A minibinder for an ArsR family transcriptional regulator from Saprospira

The starting design is an 80-residue minibinder that rests its first and third helices against a largely helical surface of the target, an ArsR family transcriptional regulator from Saprospira.

Target sequence, possibly a single domain of the protein: MPTPVNKSYHFSDQETEIQFQFKDLRKIVLDLRALNHELRQKIVQLLLANGPMTVTQLYVKLRIEQSVASQHLAILRKANIVVAEREGKFIHYHIHQEQLEAVKALLLGLQ

Starting design: ETLLEKFKKLRKFLKKIYEIAKFPNGEEDLLEEIEKKLDRIEEKLKNGEELSDNDFFELMVIFGQVVEKLIGKEEEEENQ

The two are predicted to dock like this:
Amino acid sequence: MPTPVNKSYHFSDQETEIQFQFKDLRKIVLDLRALNHELRQKIVQLLLANGPMTVTQLYVKLRIEQSVASQHLAILRKANIVVAEREGKFIHYHIHQEQLEAVKALLLGLQ
Amino acid sequence: ETLLEKFKKLRKFLKKIYEIAKFPNGEEDLLEEIEKKLDRIEEKLKNGEELSDNDFFELMVIFGQVVEKLIGKEEEEENQ
Repeated sequence: MPTPVNKSYHFSDQETEIQFQFKDLRKIVLDLRALNHELRQKIVQLLLANGPMTVTQLYVKLRIEQSVASQHLAILRKANIVVAEREGKFIHYHIHQEQLEAVKALLLGLQ
Repeated sequence: ETLLEKFKKLRKFLKKIYEIAKFPNGEEDLLEEIEKKLDRIEEKLKNGEELSDNDFFELMVIFGQVVEKLIGKEEEEENQ
């Protein structure tokens, strides 16, 4: 018996036919659910504006505790929204550019 | 096909999700906020402007919010 995430949805109108299996929607939404939180949106906006940042730079700029910033960064990392890389003695977080481009291509056919 | 045309197709897709998920169903303020953001992006495209990384970020958030209504509905029905 298929789960709800395996259902197929088909959409048709005069301009295009839009067809999704529910599994495809769930995969996208699981990654994008990480953005459905105000602090995580602010973290991503800071990374888009400033490039790579350490946890300290993030929690200072956001005026939150380190543990809170680390928790949200872990959520973003597990969803492949950000990547953690060691640069010298500190770990820097940056946008997962390959994933961002894949989502752009999926949503709007951009390359 | 222009980026404006692709964006209009995405908006039509989102509206079909609204229908299937019966969104907003009490969340009229959220739908209004979403539609205002989509209108702003569409106006940029009508004016020949390109989408910034922040514009794509907004689209990603909106897409996740709207499709989540469909996934949440399916999970509730399965548990009943």

Helix 3 supplies most of the contact. Its F56, F57, M60, V61, F63, V67, L70 and I71 cover a mostly hydrophobic stretch that includes the target's F22, L25, V29, L32, L35, V103 and L107, while salt bridges join binder D53 to target K104 and binder E68 to target R33. From helix 1, K6 and L10 lean on target L108, and F13 sits among target I18, F20 and L25. All structures and effects on binding described here are computed with a model, not measured. Each step makes its substitutions in the binder, working from the best design so far, and they are carried forward only if the modelled interface improves.

The first step is L10W/L51Y, and the modelled interface deteriorates. In helix 1, W10 leaves target L108 for L107 and hydrogen-bonds to its backbone, while the binder's loop residue Y51 settles against L108. The new contacts may not repay the cost of fitting in larger rings.

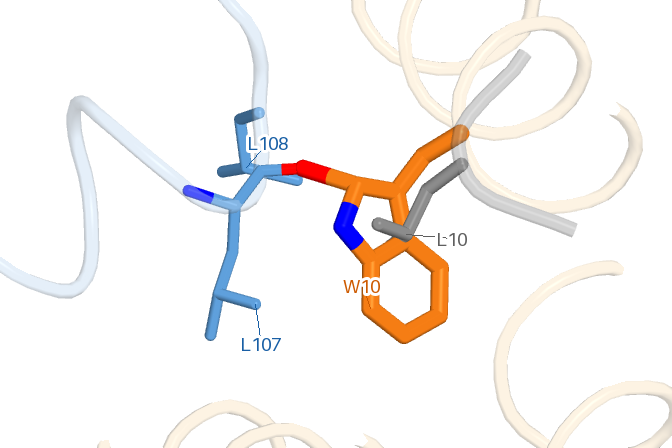
L10W beside target L107 and L108, with the old side chain gray, the new one orange and target residues blue. These views use one predicted model apiece and draw its polar contacts as dashes; the text follows the consensus of the predictions, so the two can differ.

With L10I/V61L, the modelled interface deteriorates sharply. The binder can no longer be placed reliably, so nothing can be said of what replaces the contacts of L10 with target L108 and of V61 with target L35 and Q41. Both substitutions preserve hydrophobicity, which suggests that shape matters at one or both sites.

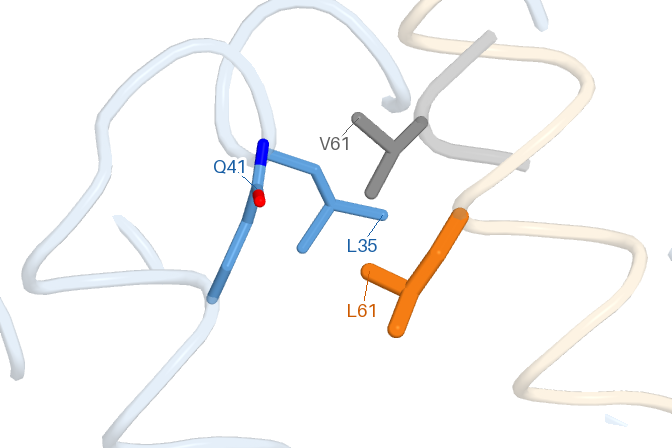
V61L with target L35 and Q41.

F13Y/M60V leaves the modelled interface essentially unchanged. In a shifted pose, Y13 keeps target I18 and F20 and exchanges L25 for L110 and Q111. The shorter V60 keeps target L32 and L35 but trades L100 and V103 for N36. Gains and losses appear to balance, and the pair is not retained.

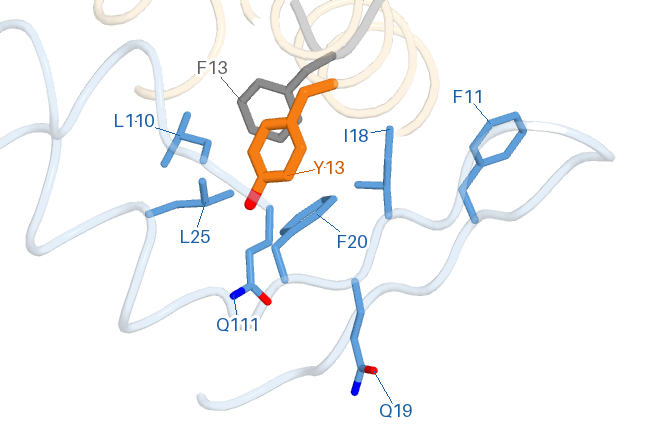
F13Y among target I18, F20, L25, L110 and Q111.

F63Q/E68R, both in helix 3, makes the modelled interface deteriorate. The polar Q63 loses the phenyl ring's contacts with target L25 and L32. R68 hydrogen-bonds to target N36, but its reversed charge ends the salt bridge with target R33. Either loss could explain the result.

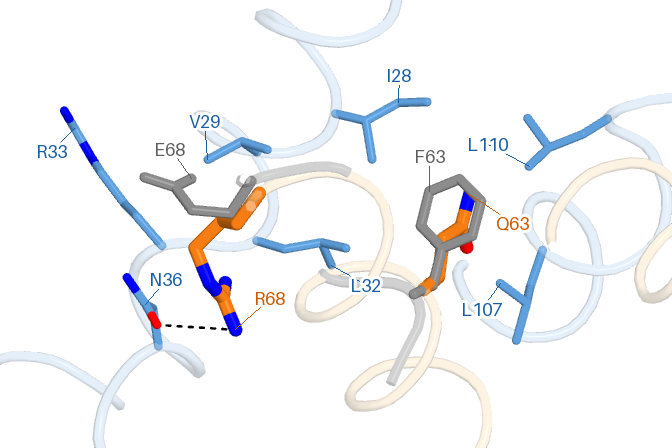
F63Q and E68R with target I28, V29, L32, R33, N36 and L107.

After L10E/L70F, the modelled interface deteriorates. Binder position 10 moves from target L108 to L107, bringing a carboxylate against a hydrocarbon side chain, probably at a cost in hydration. In helix 3, F70 meets target Y9 instead of F22, which may also contribute.

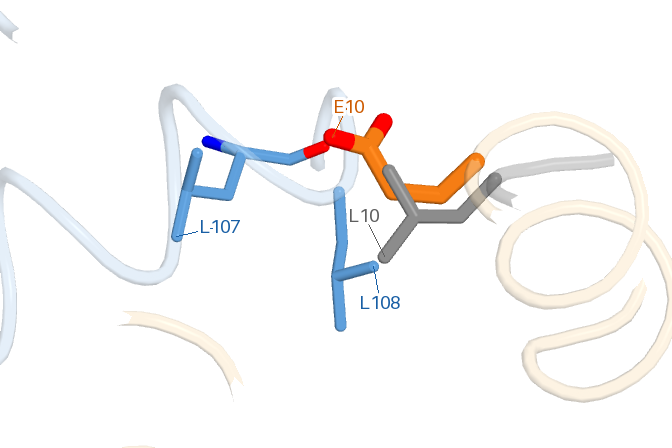
L10E next to target L107 and L108.

The next step, K6R/Q65A, has little effect on the modelled interface. R6 stays against target L108 and adds a hydrogen bond to its backbone, while A65 gives up only a glancing contact with target N36. An added hydrogen bond need not bring a net gain, and neither substitution is kept.

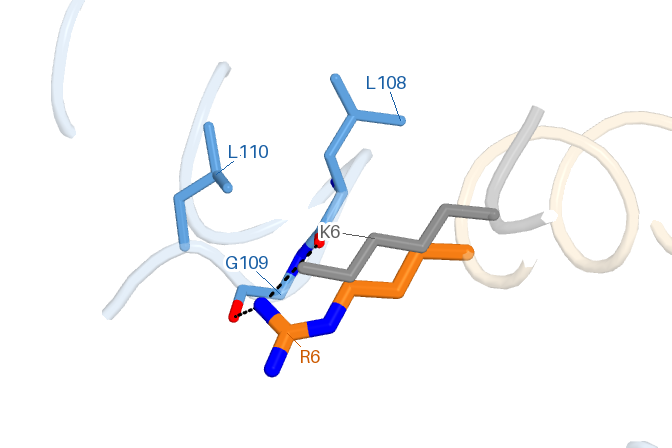
K6R near target L108, G109 and L110.

Under L51R/E68L, the modelled interface deteriorates. L68 lies against target V29 and R33 but cannot pair with the arginine's charge, and R51 in the binder's loop finds no lasting partner. The bridge from binder D53 to target K104 also disappears, so lost charge pairing is a plausible cause.

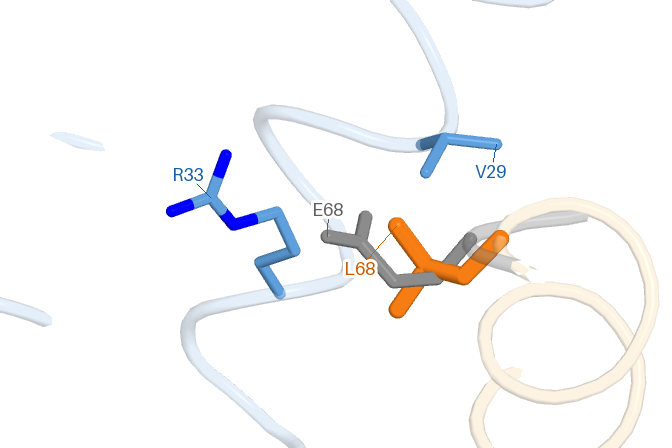
E68L with target V29 and R33.

With F13Y/I20V in helix 1, the modelled interface holds about level. Y13 retains target F20 but not I18 or L25, while V20 reaches target F11, where isoleucine had no steady partner. Binder I17 gains target F20, and the bridge from binder E68 to target R33 lapses. These changes seem to offset one another, and the starting design stays in place.

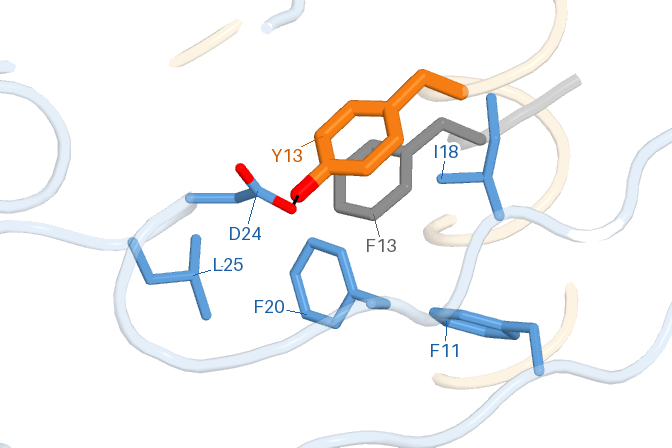
F13Y with target F11, I18, F20, D24 and L25.

D53W/Q65Y causes the modelled interface to deteriorate. W53 spreads over target L48, Q97, L100 and E101 at the expense of the salt bridge to K104, and Y65 makes no stable contact. Binder F56 also slips away from target L108. The broader coverage apparently fails to make up for what is disturbed.

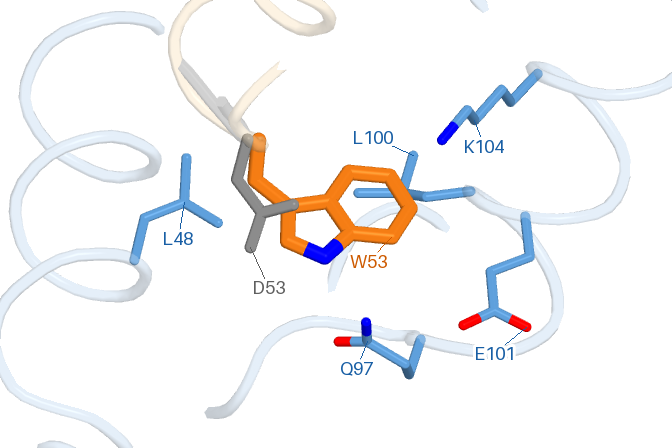
D53W among target L48, Q97, L100, E101 and K104.

When L3G/E68Y is tried, the modelled interface deteriorates. Y68 still lies along target R33, but without a salt bridge. G3 loses the leucine's faint contact with target L108 and L110, and glycine may also loosen the start of helix 1.

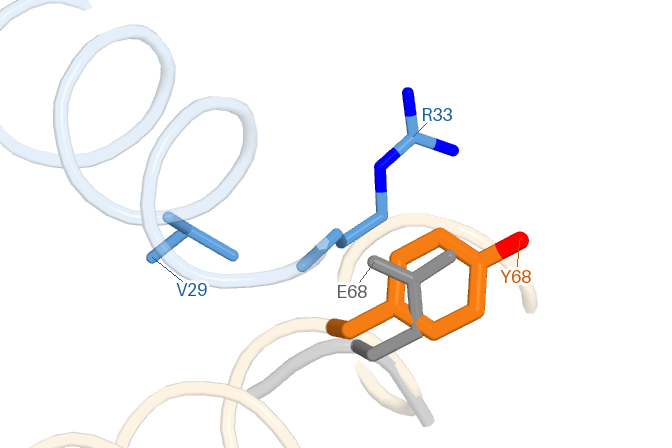
E68Y beside target V29 and R33.

M60E/Q65N follows, and the modelled interface deteriorates severely. No dependable bound arrangement emerges. Binder M60 normally sits among target L32, L35, L100 and V103, where a carboxylate would have no countercharge. That seems a likelier cause than shortening Q65, which only grazes target N36, although the two are not tested separately.

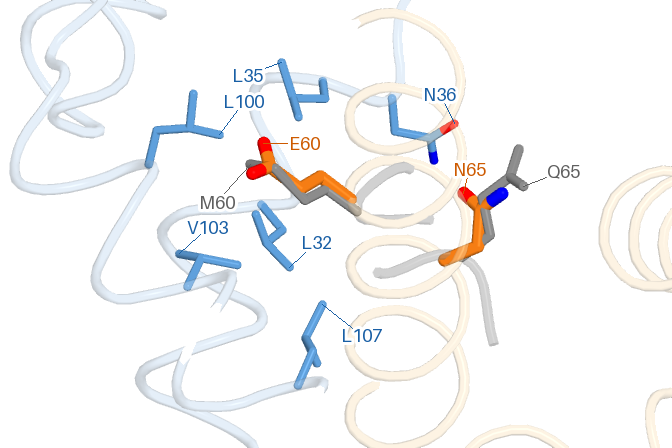
M60E and Q65N laid onto the earlier design's pose, with target L32, L35, N36, L100 and V103.

With F7R/E68D, the modelled interface deteriorates. R7 in helix 1 loses a marginal contact with target L108, and the pose shifts. D68 remains near target R33 and hydrogen-bonds to N36, but forms no salt bridge despite its charge. Replacing F7 could have disturbed the binder's own packing, so the aspartate is not necessarily responsible.

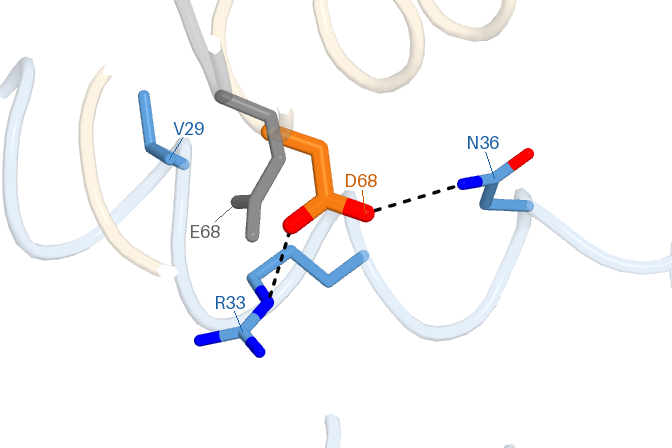
E68D with target V29, R33 and N36.

K6N/M60Y makes the modelled interface deteriorate. N6 hydrogen-bonds to the backbone of target L108, much as arginine did. Y60 keeps target L32, L35 and V103 and reaches I81 in place of L100. A rigid ring with a polar tip may suit this aliphatic pocket poorly, though the contacts alone do not settle it.

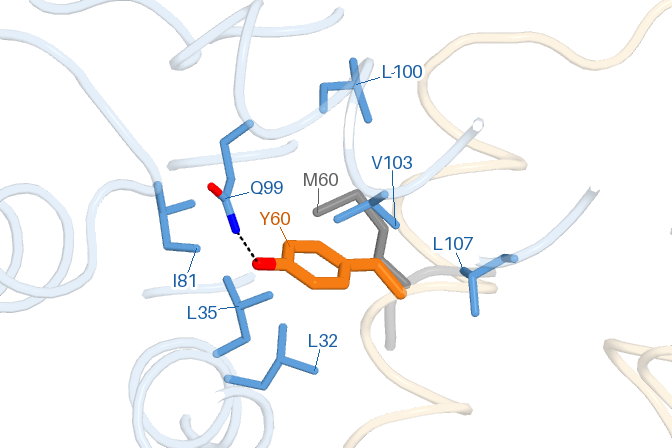
M60Y among target L32, L35, I81, L100 and V103.

With K12R/F56W, the modelled interface improves, and this variant becomes the best design so far. Binder position 12 makes no lasting contact with the target before or after. W56 lies against target K104 and L108 as phenylalanine did, and its larger indole may cover them more fully. Binder F13 and F63 also gain target L110, while M60 loses target L35. The tryptophan is the more obvious contributor, but an indirect effect of R12 cannot be excluded.

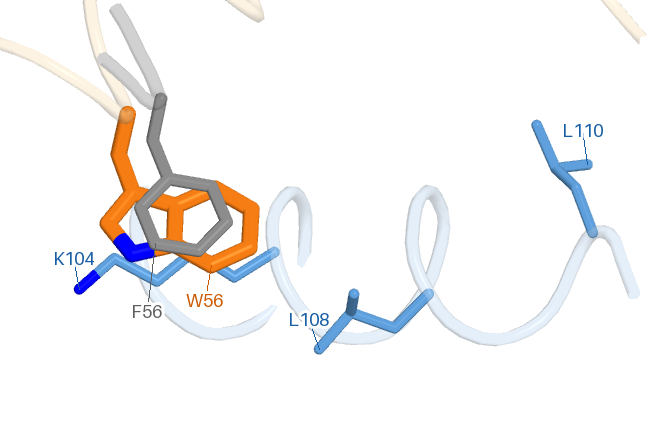
F56W with target K104, L108 and L110.

On that background comes M60I/E68D, and the modelled interface improves. I60 keeps target L32 and V103 with a compact hydrophobic side chain, releasing L100, and this time D68 preserves the salt bridge to target R33. Binder N54 gains a hydrogen bond to target Q45, and helix 1 adds contacts with target I18 and L107, although binder D53 loses its bridge to target K104. The contrast with F7R/E68D suggests that the aspartate's fortunes depend on the residues that accompany it. Both substitutions are carried forward.

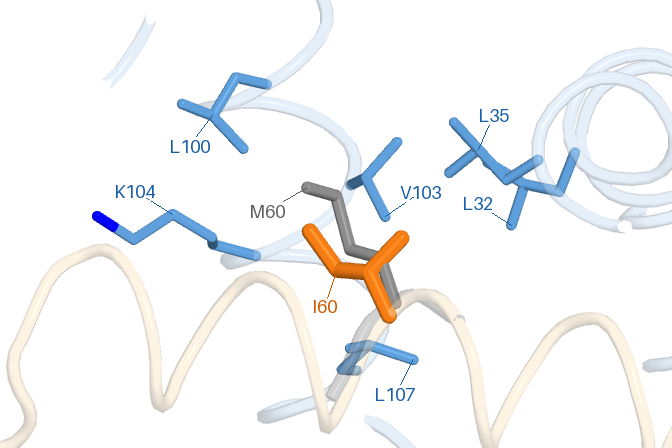
M60I among target L32, L35, L100, V103 and L107.

V61F/F63M comes next, and the modelled interface deteriorates greatly. F61 meets the same target residues as valine, L35 and Q41, but with far more bulk. M63 keeps only target L107, whereas the ring in the best design so far also reaches V29, L32 and L110. The pose shifts, perhaps because one site is overfilled and the other underfilled.

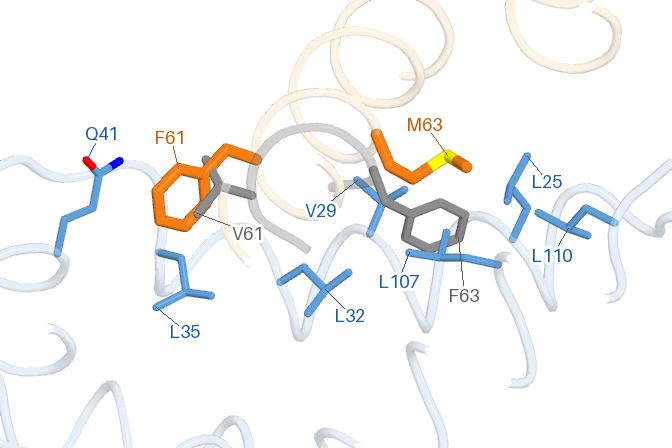
V61F and F63M with target V29, L32, L35, Q41, L107 and L110.

After F13L/K16L in helix 1, the modelled interface deteriorates. Both leucines reach target F11, with L13 also gaining target F20 and losing Q111, and L16 leaving target I18. The pose changes, and binder F63 parts from target V29 and L32. New contacts along helix 1 may thus come at the expense of the seating of helix 3.

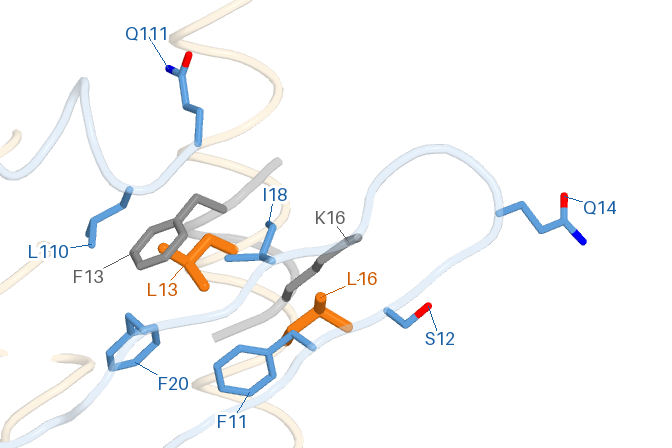
F13L and K16L near target F11, I18, F20, L110 and Q111.

L59W/I71W puts two more tryptophans in helix 3, and the modelled interface deteriorates steeply. Locally little changes: W59 still touches target L107, and W71 keeps target F22 and V29 while exchanging L30 for R26. The binder shifts, however, and helix 1 loses contacts with target L108, L110 and Q111, as if the rings fit only by displacing it.

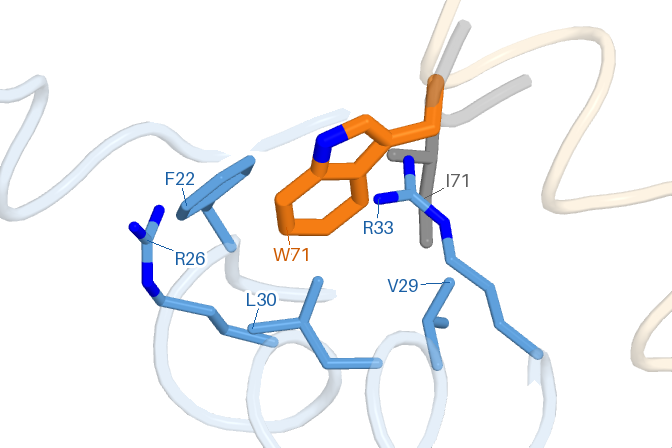
I71W among target F22, R26, V29, L30 and R33.

With F57L/Q65I, the modelled interface improves, and both substitutions are kept. The smaller L57 retains target L35, V44 and Q45 while releasing Q41 and L48. I65 rests against target N36, which glutamine only brushed. Binder F63 regains target L25 and binder I71 regains target R26, suggesting that helix 3 sits more comfortably, though the credit cannot be divided between the substitutions.

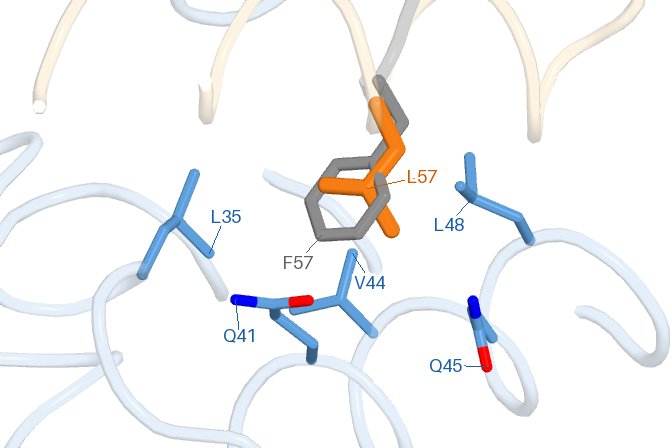
F57L among target L35, Q41, V44, Q45 and L48.

The best design overall carries K12R/F56W/F57L/M60I/Q65I/E68D. Its modelled interface is greatly improved over the start and is predicted with confidence.

Final design: ETLLEKFKKLRRFLKKIYEIAKFPNGEEDLLEEIEKKLDRIEEKLKNGEELSDNDWLELIVIFGIVVDKLIGKEEEEENQ

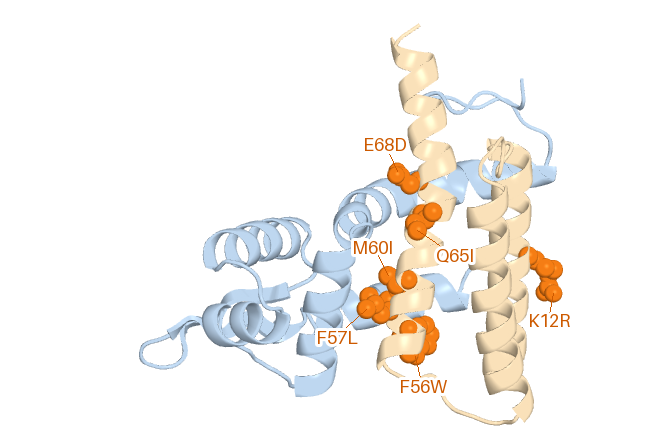
The final complex, with the target pale blue, the binder pale orange and the side chains that differ from the start as orange spheres.

For this target, the predictions favor a closely fitted hydrophobic face on binder helix 3, although preferences at single positions are inferences from paired substitutions. That face has a broad aromatic at 56 over target K104 and L108, a leucine at 57 against target L35, V44 and Q45, and a compact aliphatic residue at 60 beside target L32 and V103. A small valine at 61 meets target L35 and Q41, and a phenyl ring at 63 spans target L25, L32, L107 and L110. Aliphatic residues at 65, 67, 70 and 71 continue the surface over target N36, V29 and F22. Acidic side chains complete it, with binder D68 and E75 pairing with target R33 and binder E74 with target R26. Helix 1 gives support through a leucine at 10 beside target L107 and an aromatic at 13 near target I18.

The predictions disfavor designs that put charged or polar groups at binder positions 10, 60 or 63, remove the ring at 63, give up the acid at 68, enlarge 61, or add tryptophan at 10, 53, 59 or 71. They favor side chains that let both helices stay seated over those that gain a local contact while displacing the rest.